User: Which surface of the target does this minibinder cover? The target is a PfkB family carbohydrate kinase from Streptococcus, possibly just one domain of it.

Target: MSKIVVVGSISMDLVMRTKRIPEGGETIFGDSFNIVPGGKGANQAVAIGRLSSVEDNIYIFGNVGEDIFSADLLSNLQNNDISTAYVGTVPQSTGVAQITLYGGDNRIIYYPGANREFN

Starting binder: SSLIRIYLTNAITGKYFAIEIDTETGEPRALRSSEDDNLSKEIIKEIFKELRKAVSGDEDLYEIVQVVKKAVKKAGFEFTDPIIRA

Co-folded model of the target and the binder:
């Protein structure tokens, strides 16, 4: 029996598709909007879980906030058989990546939030 | 015998460090690292030094992870929150 530990970020991806980036002061319509569990730590843990034997115990060490995202992020990890026993809930916003996809390109604004308490 | 594999990744820089620890011997070894070999060896050396001070060989996963986090941080590997530059 092996223990696998991932130490890293847990965040929510807010993904907007557009045809282009608006200019300053401009409003454009997006083509779609999706809210998706993310974070490099969480994504790595999920990927490891999909490649691991059922005998391996997978843990993530990280933090979420006390907001509308935290329950969904914890459920996503648990549904992928990743233990959340070492995920803290801290009095800060859950980390968020604001992602704009347009053409073959992207722009990302990341707010670390609760991931700052990771130390 | 059992193994503990610990993966640390910085969300912005993509820097990473992966370690395997044998729970029977307490011996750590690097699996993968974005860092050069000298830094990786220093991290492993610091981890082994701190693990020898551990009270119990049965450990506490939390305690082992804290040792590793402190060692990589002391050696200058940053796995903290990403900082987005304007």
């Amino acid at each position: 029996m092996s223990k696998i530990v991932v130490v890293g970020s847990i965040s929510m991806d807010l993904v907007m598709r557009t045809k282009r980036i608006p200019e300053g002061g401009e409003t454009i319509f997006g083509d779609s909007f999706n809210i998706v569990p993310g974070g490099k730590g969480a994504n790595q843990a999920v990927a490891i879980g999909r490649l691991s034997s059922v005998e391996d115990n997978i843990y993530i060490f990280g933090n979420v906030g006390e907001d509308i995202f935290s329950a969904d992020l914890l459920s996503n990890l648990q549904n992928n058989d990743i233990s959340t026993a070492y995920v803290g809930t801290v009095p800060q916003s859950t980390g968020v990546a604001q992602i704009t996809l347009y053409g073959g390109d992207n722009r990302i604004i990341y707010y670390p939030g609760a991931n700052r308490e990771f130390n | 015998s059992s193994l503990i594999r610990i993966y640390l990744t910085n969300a912005i820089t993509g820097k990473y460090f992966a370690i395997e620890i044998d729970t029977e011997t307490g011996e750590p070894r690097a699996l993968r690292s974005s860092e050069d070999d000298n830094l990786s060896k220093e991290i492993i050396k610091e981890i082994f030094k701190e693990l020898r001070k551990a009270v119990s060989g049965d450990e506490d996963l939390y305690e082992i992870v804290q040792v590793v986090k402190k060692a990589v941080k002391k050696a200058g590997f940053e796995f903290t929150d990403p900082i987005i530059r304007a």

Expert: It covers the target's first strand and the largely hydrophobic surface on either side. The binder's first strand pairs with the backbone of target Lys3, Val5 and Val7, while its second helix lies against target Val5, Tyr59, Phe61 and Tyr86. All structures here, and all gains, losses and neutral effects, are computed rather than measured.

User: The starting design is our running best. Do Arg5Tyr and Ile6Arg make it a weaker binder?

Expert: Yes, far weaker by prediction. In the starting binder's first strand, Arg5 pairs with the backbone of target Lys3 and Val5, and Ile6 rests on that valine. The mutant cannot be placed reliably, so its contacts are unknown. A charge facing valine is a plausible problem, but the two mutations cannot be separated.

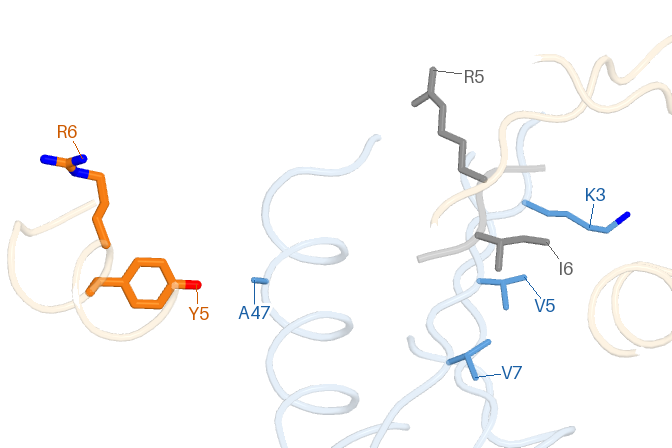
Arg5Tyr and Ile6Arg are overlaid on the earlier pose, with old side chains gray, new ones orange, and target Lys3, Val5, Val7 and Ala47 blue. These views use one predicted model apiece and draw its polar contacts as dashes; the text follows the consensus of the predictions, so the two can differ.

User: In what direction, if any, would Ala11Val with Pro82Phe move binding?

Expert: Downward, in the model. The binder's loop residue 11 trades a backbone hydrogen bond to target Lys40 for packing against target Ser9 and Tyr110. In its third helix, Pro82 grazes that tyrosine, whereas Phe82 finds no lasting partner. Binder Leu61 also leaves target Lys3, so the new packing may not repay the losses.

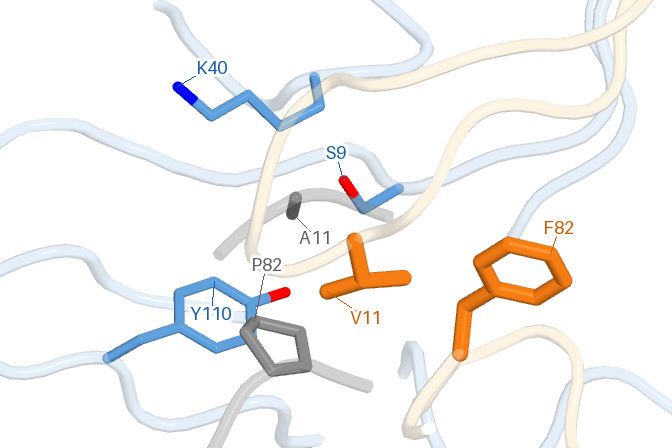
Ala11Val and Pro82Phe appear with target Ser9, Lys40 and Tyr110, the old binder overlaid on the new pose.

User: Would Arg5Leu with Tyr7Met bind any differently from the running best?

Expert: Yes, it is predicted to bind more weakly. Both positions keep their strand pairing, and Leu5 picks up target Ile4. However, Met7 loses the tyrosine's packing against target Ile4, Val6 and Ile48, suggesting that a broad ring covers this hydrophobic patch better than a slim, flexible chain.

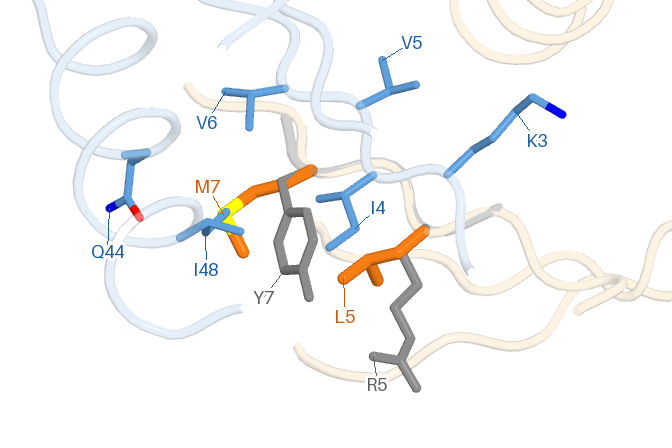
Arg5Leu and Tyr7Met are shown with target Lys3, Ile4, Val6 and Ile48.

User: Does the Arg5Ala, Ala11Gly mutant show enhanced affinity?

Expert: No, predicted affinity is comparable. Binder Ala5 makes the same backbone bonds as arginine, which need no long side chain. Gly11 loses the bond to target Lys40 and only brushes it, while binder Thr9 swaps its hydrogen bond to target Gln44 for backbone pairing with target Val7.

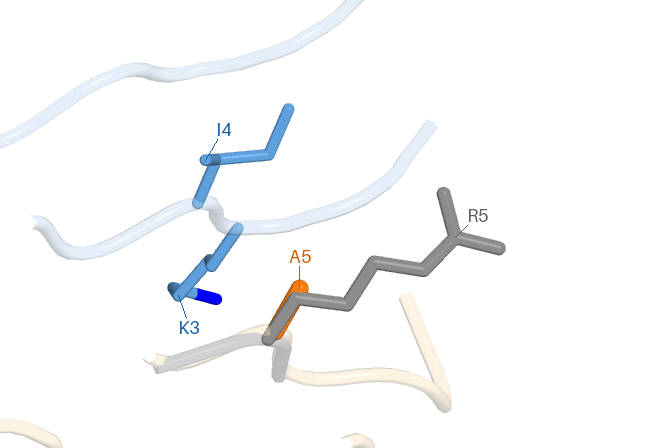
Arg5Ala is shown beside target Lys3 and Ile4.

User: Does Tyr62Phe with Gln66Leu improve binding?

Expert: No, it is modelled as roughly neutral. On the binder's second helix, Phe62 meets target Phe61 and Tyr86 just as tyrosine does, so the hydroxyl seems dispensable. Gln66 only skims target Phe61, and leucine there makes no consistent contact.

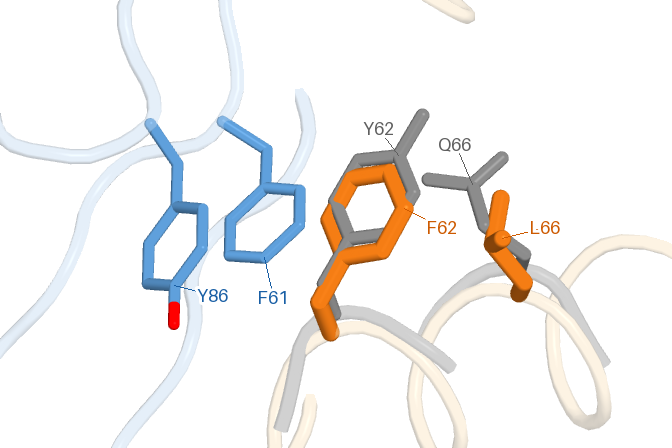
Tyr62Phe and Gln66Leu appear with target Phe61 and Tyr86.

User: True or false: with Ile4Asp and Pro82Lys, the binder no longer binds as well as the running best.

Expert: True, it is expected to bind less well. In the binder's first strand, Ile4 hardly reaches the target, whereas Asp4 presses on target Lys3 and hydrogen-bonds to its backbone. Binder Leu3 loses its own pairing with that lysine, so the new bond may come at the strand's expense. Lys82 gives up proline's faint contact with target Tyr110.

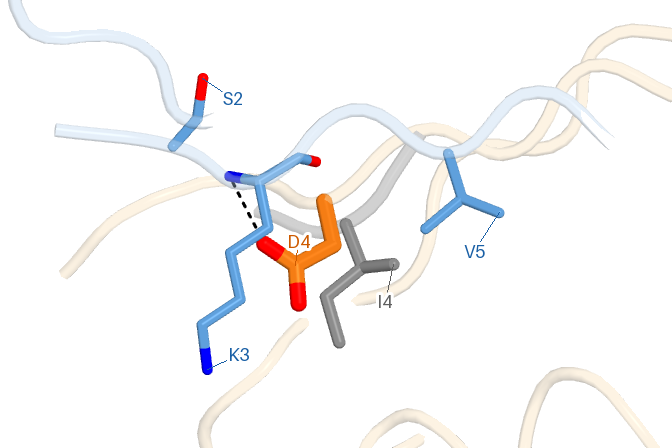
Ile4Asp is shown with target Ser2, Lys3 and Val5.

User: Do Arg5Met and Gln66Ile weaken the binder?

Expert: Yes, computed binding is weaker. Met5 keeps the strand pairing and adds contact with target Ile4, while Ile66 loses a slight touch on target Phe61. Binder Thr9 loses its bond to target Gln44, but that also happens in neutral mutants, so the contacts leave this drop unexplained.

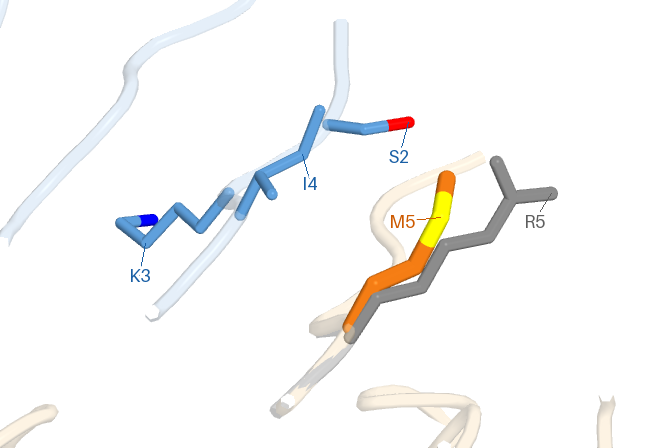
Arg5Met appears beside target Ser2, Lys3 and Ile4.

User: Which way, if any, would Ala11Gln with Val65Asn move binding?

Expert: Sharply downward, by prediction. Compared with alanine, Gln11 adds a hydrogen bond to target Ser9 and packing against target Ser9, Lys40 and Tyr110. On the binder's second helix, though, Val65 touches target Val5 and Phe61, and asparagine keeps only the latter. The binder shifts, and its Leu61 also leaves Val5. A polar amide in this hydrophobic cluster may cost more than the loop gains.

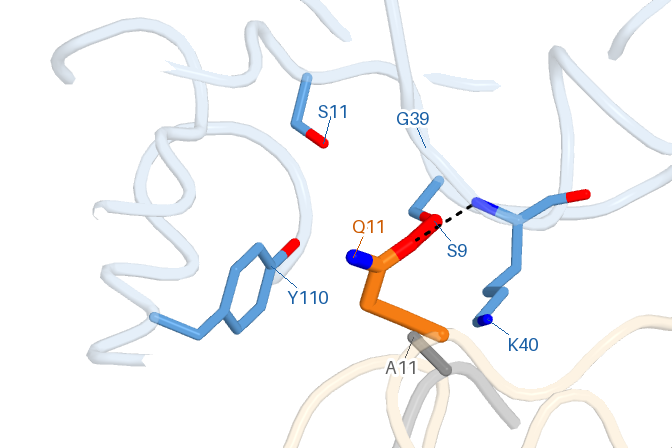
Ala11Gln is shown with target Ser9, Lys40 and Tyr110.

User: Would Leu8Phe with Ile84Asp leave binding any different?

Expert: No, essentially no different in the model. Leucine and phenylalanine both rest on target Val7 from the binder's first strand, so there seems to be room for a larger hydrophobe. Position 84, in its third helix, has no stable target contact either way.

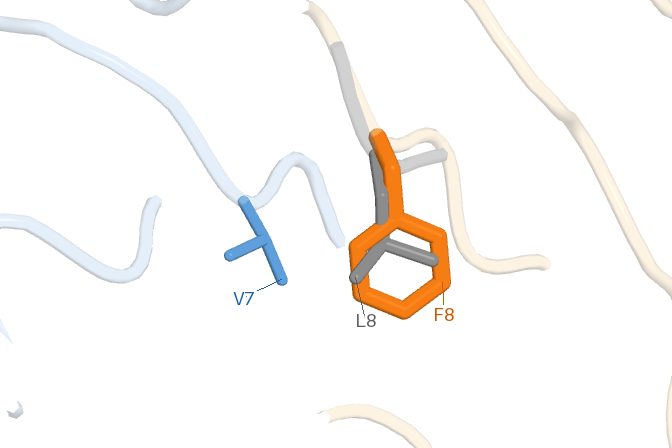
Leu8Phe appears beside target Val7.

User: Does the Leu8Ala, Thr9Ser mutant have higher affinity than the running best?

Expert: No, its predicted affinity is diminished. Ala8 scarcely reaches target Val7, which leucine covers, and binder Tyr7 loses target Val6. Ser9 gives up the bond to target Gln44, instead pairing with target Val7 and touching Lys40. Trimming both side chains probably leaves too little hydrophobic bulk along the strand.

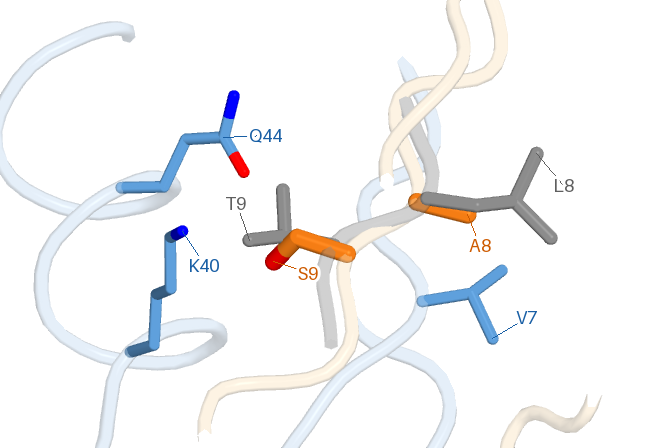
Leu8Ala and Thr9Ser are shown with target Val7, Lys40 and Gln44.

User: Do Tyr7His and Leu61Tyr improve binding?

Expert: No, they make predicted binding far worse. In the running best, Tyr7 covers target Ile4, Val6 and Ile48, and Leu61 fits against target Lys3, Val5 and Tyr59. No trustworthy arrangement emerges for the mutant. Histidine may be too polar for the first patch, or tyrosine too bulky for the second.

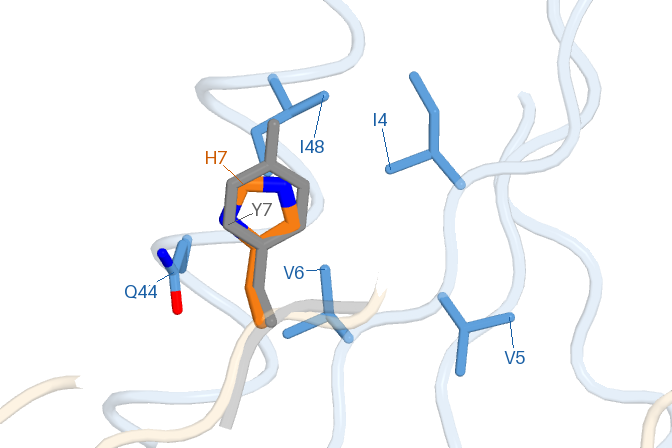
Tyr7His appears with target Ile4, Val6, Gln44 and Ile48.

User: True or false: with Ser1Lys and Ile6Leu, the binder falls short of the running best.

Expert: True, it is computed to bind less well. Binder residue 1 still only brushes target Met1, and Leu6 sits on target Val5 as isoleucine does, so the contacts offer no explanation. Isoleucine branches close to the backbone, a shape that suits strands, and that might matter here.

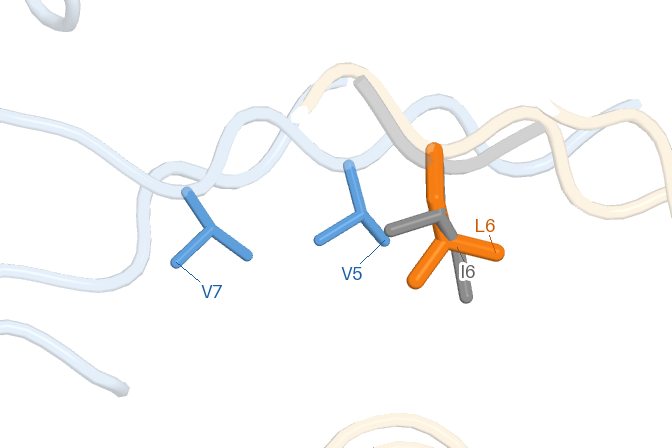
Ile6Leu is shown beside target Val5 and Val7.

User: Do Thr9Val and Lys49Arg make this a weaker binder?

Expert: No, a stronger one by prediction, and this mutant becomes the running best. Valine replaces threonine's hydroxyl with a methyl group. Instead of hydrogen-bonding to target Gln44, it nestles against Lys40, Gly41 and Gln44 on the target's helix and pairs with the backbone of target Val7. Binder Ile12 also gains target Tyr110. Position 49, in the binder's first helix, has no regular target contact before or after, making Val9 the likelier cause, though it is not tested alone.

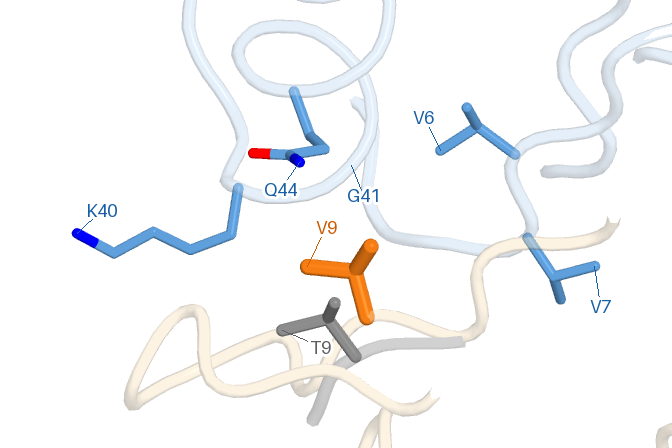
Thr9Val appears with target Val7, Lys40, Gly41 and Gln44.

User: From there, in what direction, if any, would Val9Ala with Phe79Gln move binding?

Expert: Downward, the model suggests. Ala9 retains target Lys40 but loses Gly41, Gln44 and the pairing with Val7. In the binder's third helix, position 79 exchanges a light touch on target Val7 for contact with target Phe118. Alanine may be too small to fill the site, although removing the aromatic ring could also contribute.

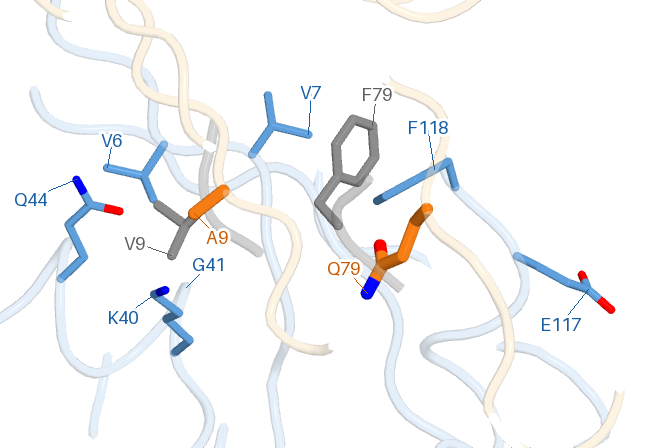
Val9Ala and Phe79Gln are shown with target Val7, Lys40, Gly41, Gln44 and Phe118.

User: Would Ile12Gln with Thr80Leu bind any differently?

Expert: No, expected binding is essentially the same. In the binder's loop, Gln12 lies against target Tyr110 as isoleucine does. In its third helix, Leu80 reaches target Pro112 and Arg116, where threonine has no settled contact. Extra contact evidently need not bring a predicted gain.

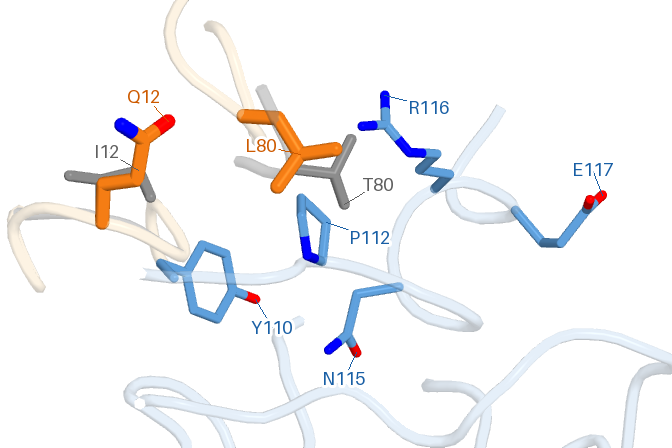
Ile12Gln and Thr80Leu appear with target Tyr110, Pro112 and Arg116.

User: Does the Leu3Thr, Tyr16Thr mutant show enhanced affinity?

Expert: No, modelled affinity is comparable. Thr3 keeps leucine's backbone pairing with target Lys3 and adds hydrogen bonding to target Ser2, which may merely replace bonds to water. Position 16, on the binder's second strand, only grazes target Gln44 with either side chain.

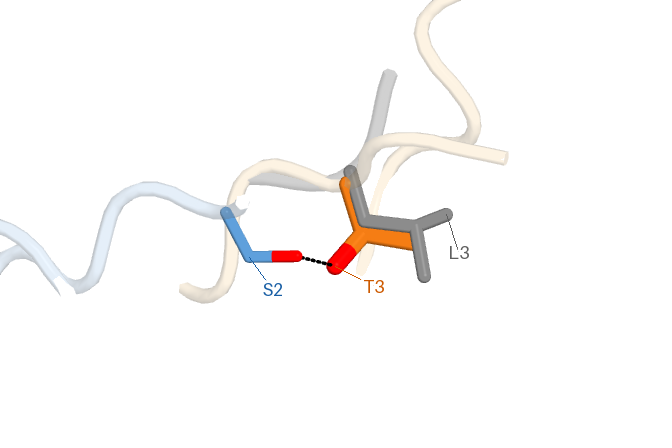
Leu3Thr is shown beside target Ser2.

User: Does Ile4Val with Pro82Phe improve binding?

Expert: Yes, predicted binding improves, and both mutations join the running best. Their own contacts do not explain it: Val4, like isoleucine, just skims target Lys3 and Val5, and position 82 has no lasting partner before or after. Elsewhere, binder Ser1 gains backbone pairing with target Met1, and binder Thr80 meets target Arg116, so the effect may be indirect. Pro82Phe also appears in the poorer mutant with Ala11Val, so it is no guarantee of a gain.

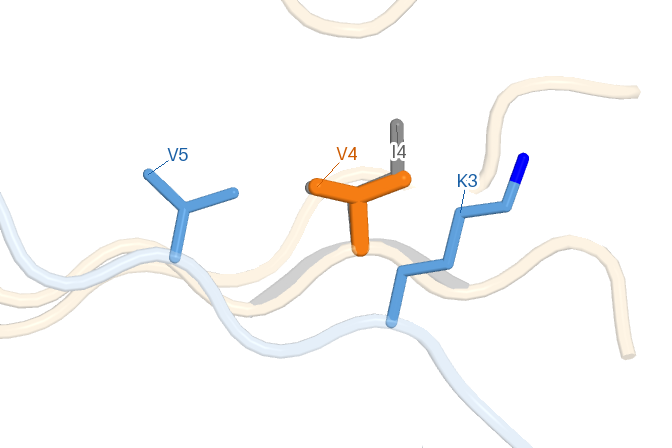
Ile4Val appears beside target Lys3 and Val5.

User: True or false: with Leu3Asn and Tyr62Asn, the binder no longer binds as well as the running best.

Expert: True, it is predicted to bind far less well. Yet Asn3 still pairs with target Lys3 and Asn62 still touches target Tyr86, so the contacts hardly account for it. Since neutral mutants carry a polar residue at binder position 3 or phenylalanine at 62, losing the ring at 62 is a reasonable suspect.

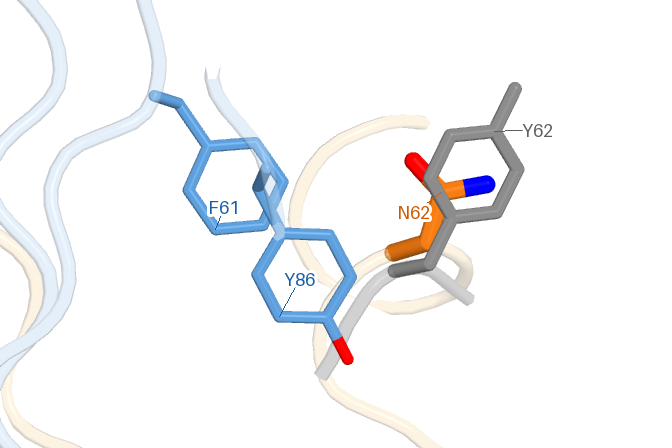
Tyr62Asn is shown with target Phe61 and Tyr86.

User: Do Arg5Lys and Glu63Gln weaken binding?

Expert: No, computed binding is about unchanged, and the running best stays. Lys5 keeps the positive charge and the pairing with target Lys3 and Val5, though it loses arginine's contact with target Ile4. Position 63, on the binder's second helix, has no consistent target contact in either form.

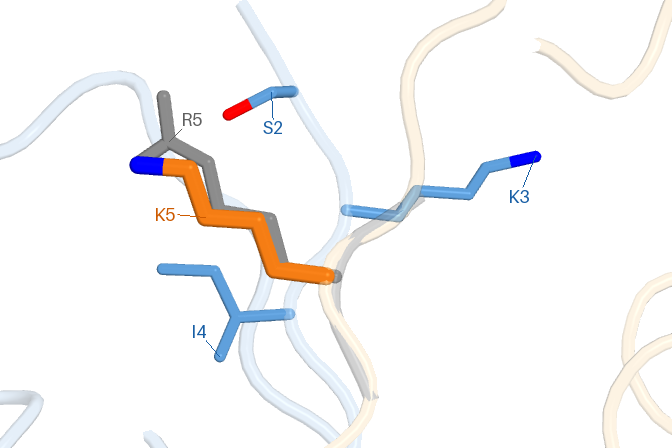
Arg5Lys appears with target Ser2, Lys3 and Ile4.

User: Which design is best overall?

Expert: The one carrying Ile4Val, Thr9Val, Lys49Arg and Pro82Phe. It is predicted to bind far better than the starting design, with a confidently modelled interface.

Its sequence: SSLVRIYLVNAITGKYFAIEIDTETGEPRALRSSEDDNLSKEIIKEIFRELRKAVSGDEDLYEIVQVVKKAVKKAGFEFTDFIIRA

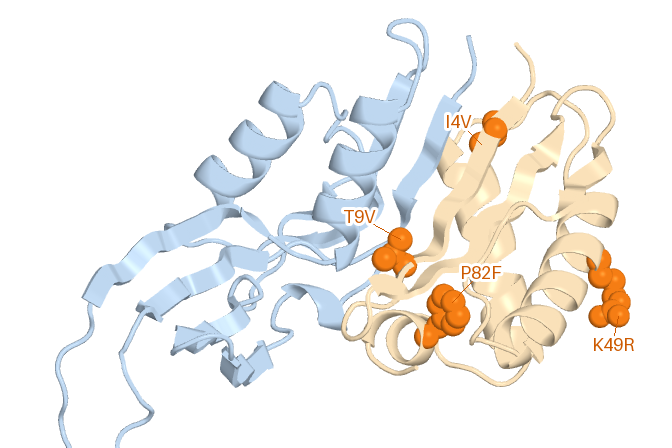
The whole final complex shows the target in pale blue, the binder in pale orange, and side chains that differ from the start as orange spheres.

User: What does this target want from a binder?

Expert: The predictions favor a strand that pairs with the target's backbone from Met1 to Val7, through binder positions 1, 3, 5, 7 and 9, and carries hydrophobic side chains on both faces. On one face, they favor a large ring like Tyr7 over target Ile4, Val6 and Ile48, and a compact, branched Val9 against target Lys40, Gly41 and Gln44. On the other, they favor Ile6 on target Val5, and leucine or phenylalanine at 8 on target Val7. The binder's second helix completes the cover, with aliphatic Leu61 and Val65 and an aromatic residue at 62 around target Tyr59, Phe61 and Tyr86, while its Phe79 meets target Val7 and Phe118.

Binder positions 3, 5, 12, 16, 63, 80 and 84 accept at least some changes. Because mutations come in pairs, blame for any one is an inference, but the predictions argue against shrinking binder positions 8 and 9, replacing its Tyr7, or putting charged or small polar groups at 6, 62 or 65, even in a mutant that gains hydrogen bonds elsewhere.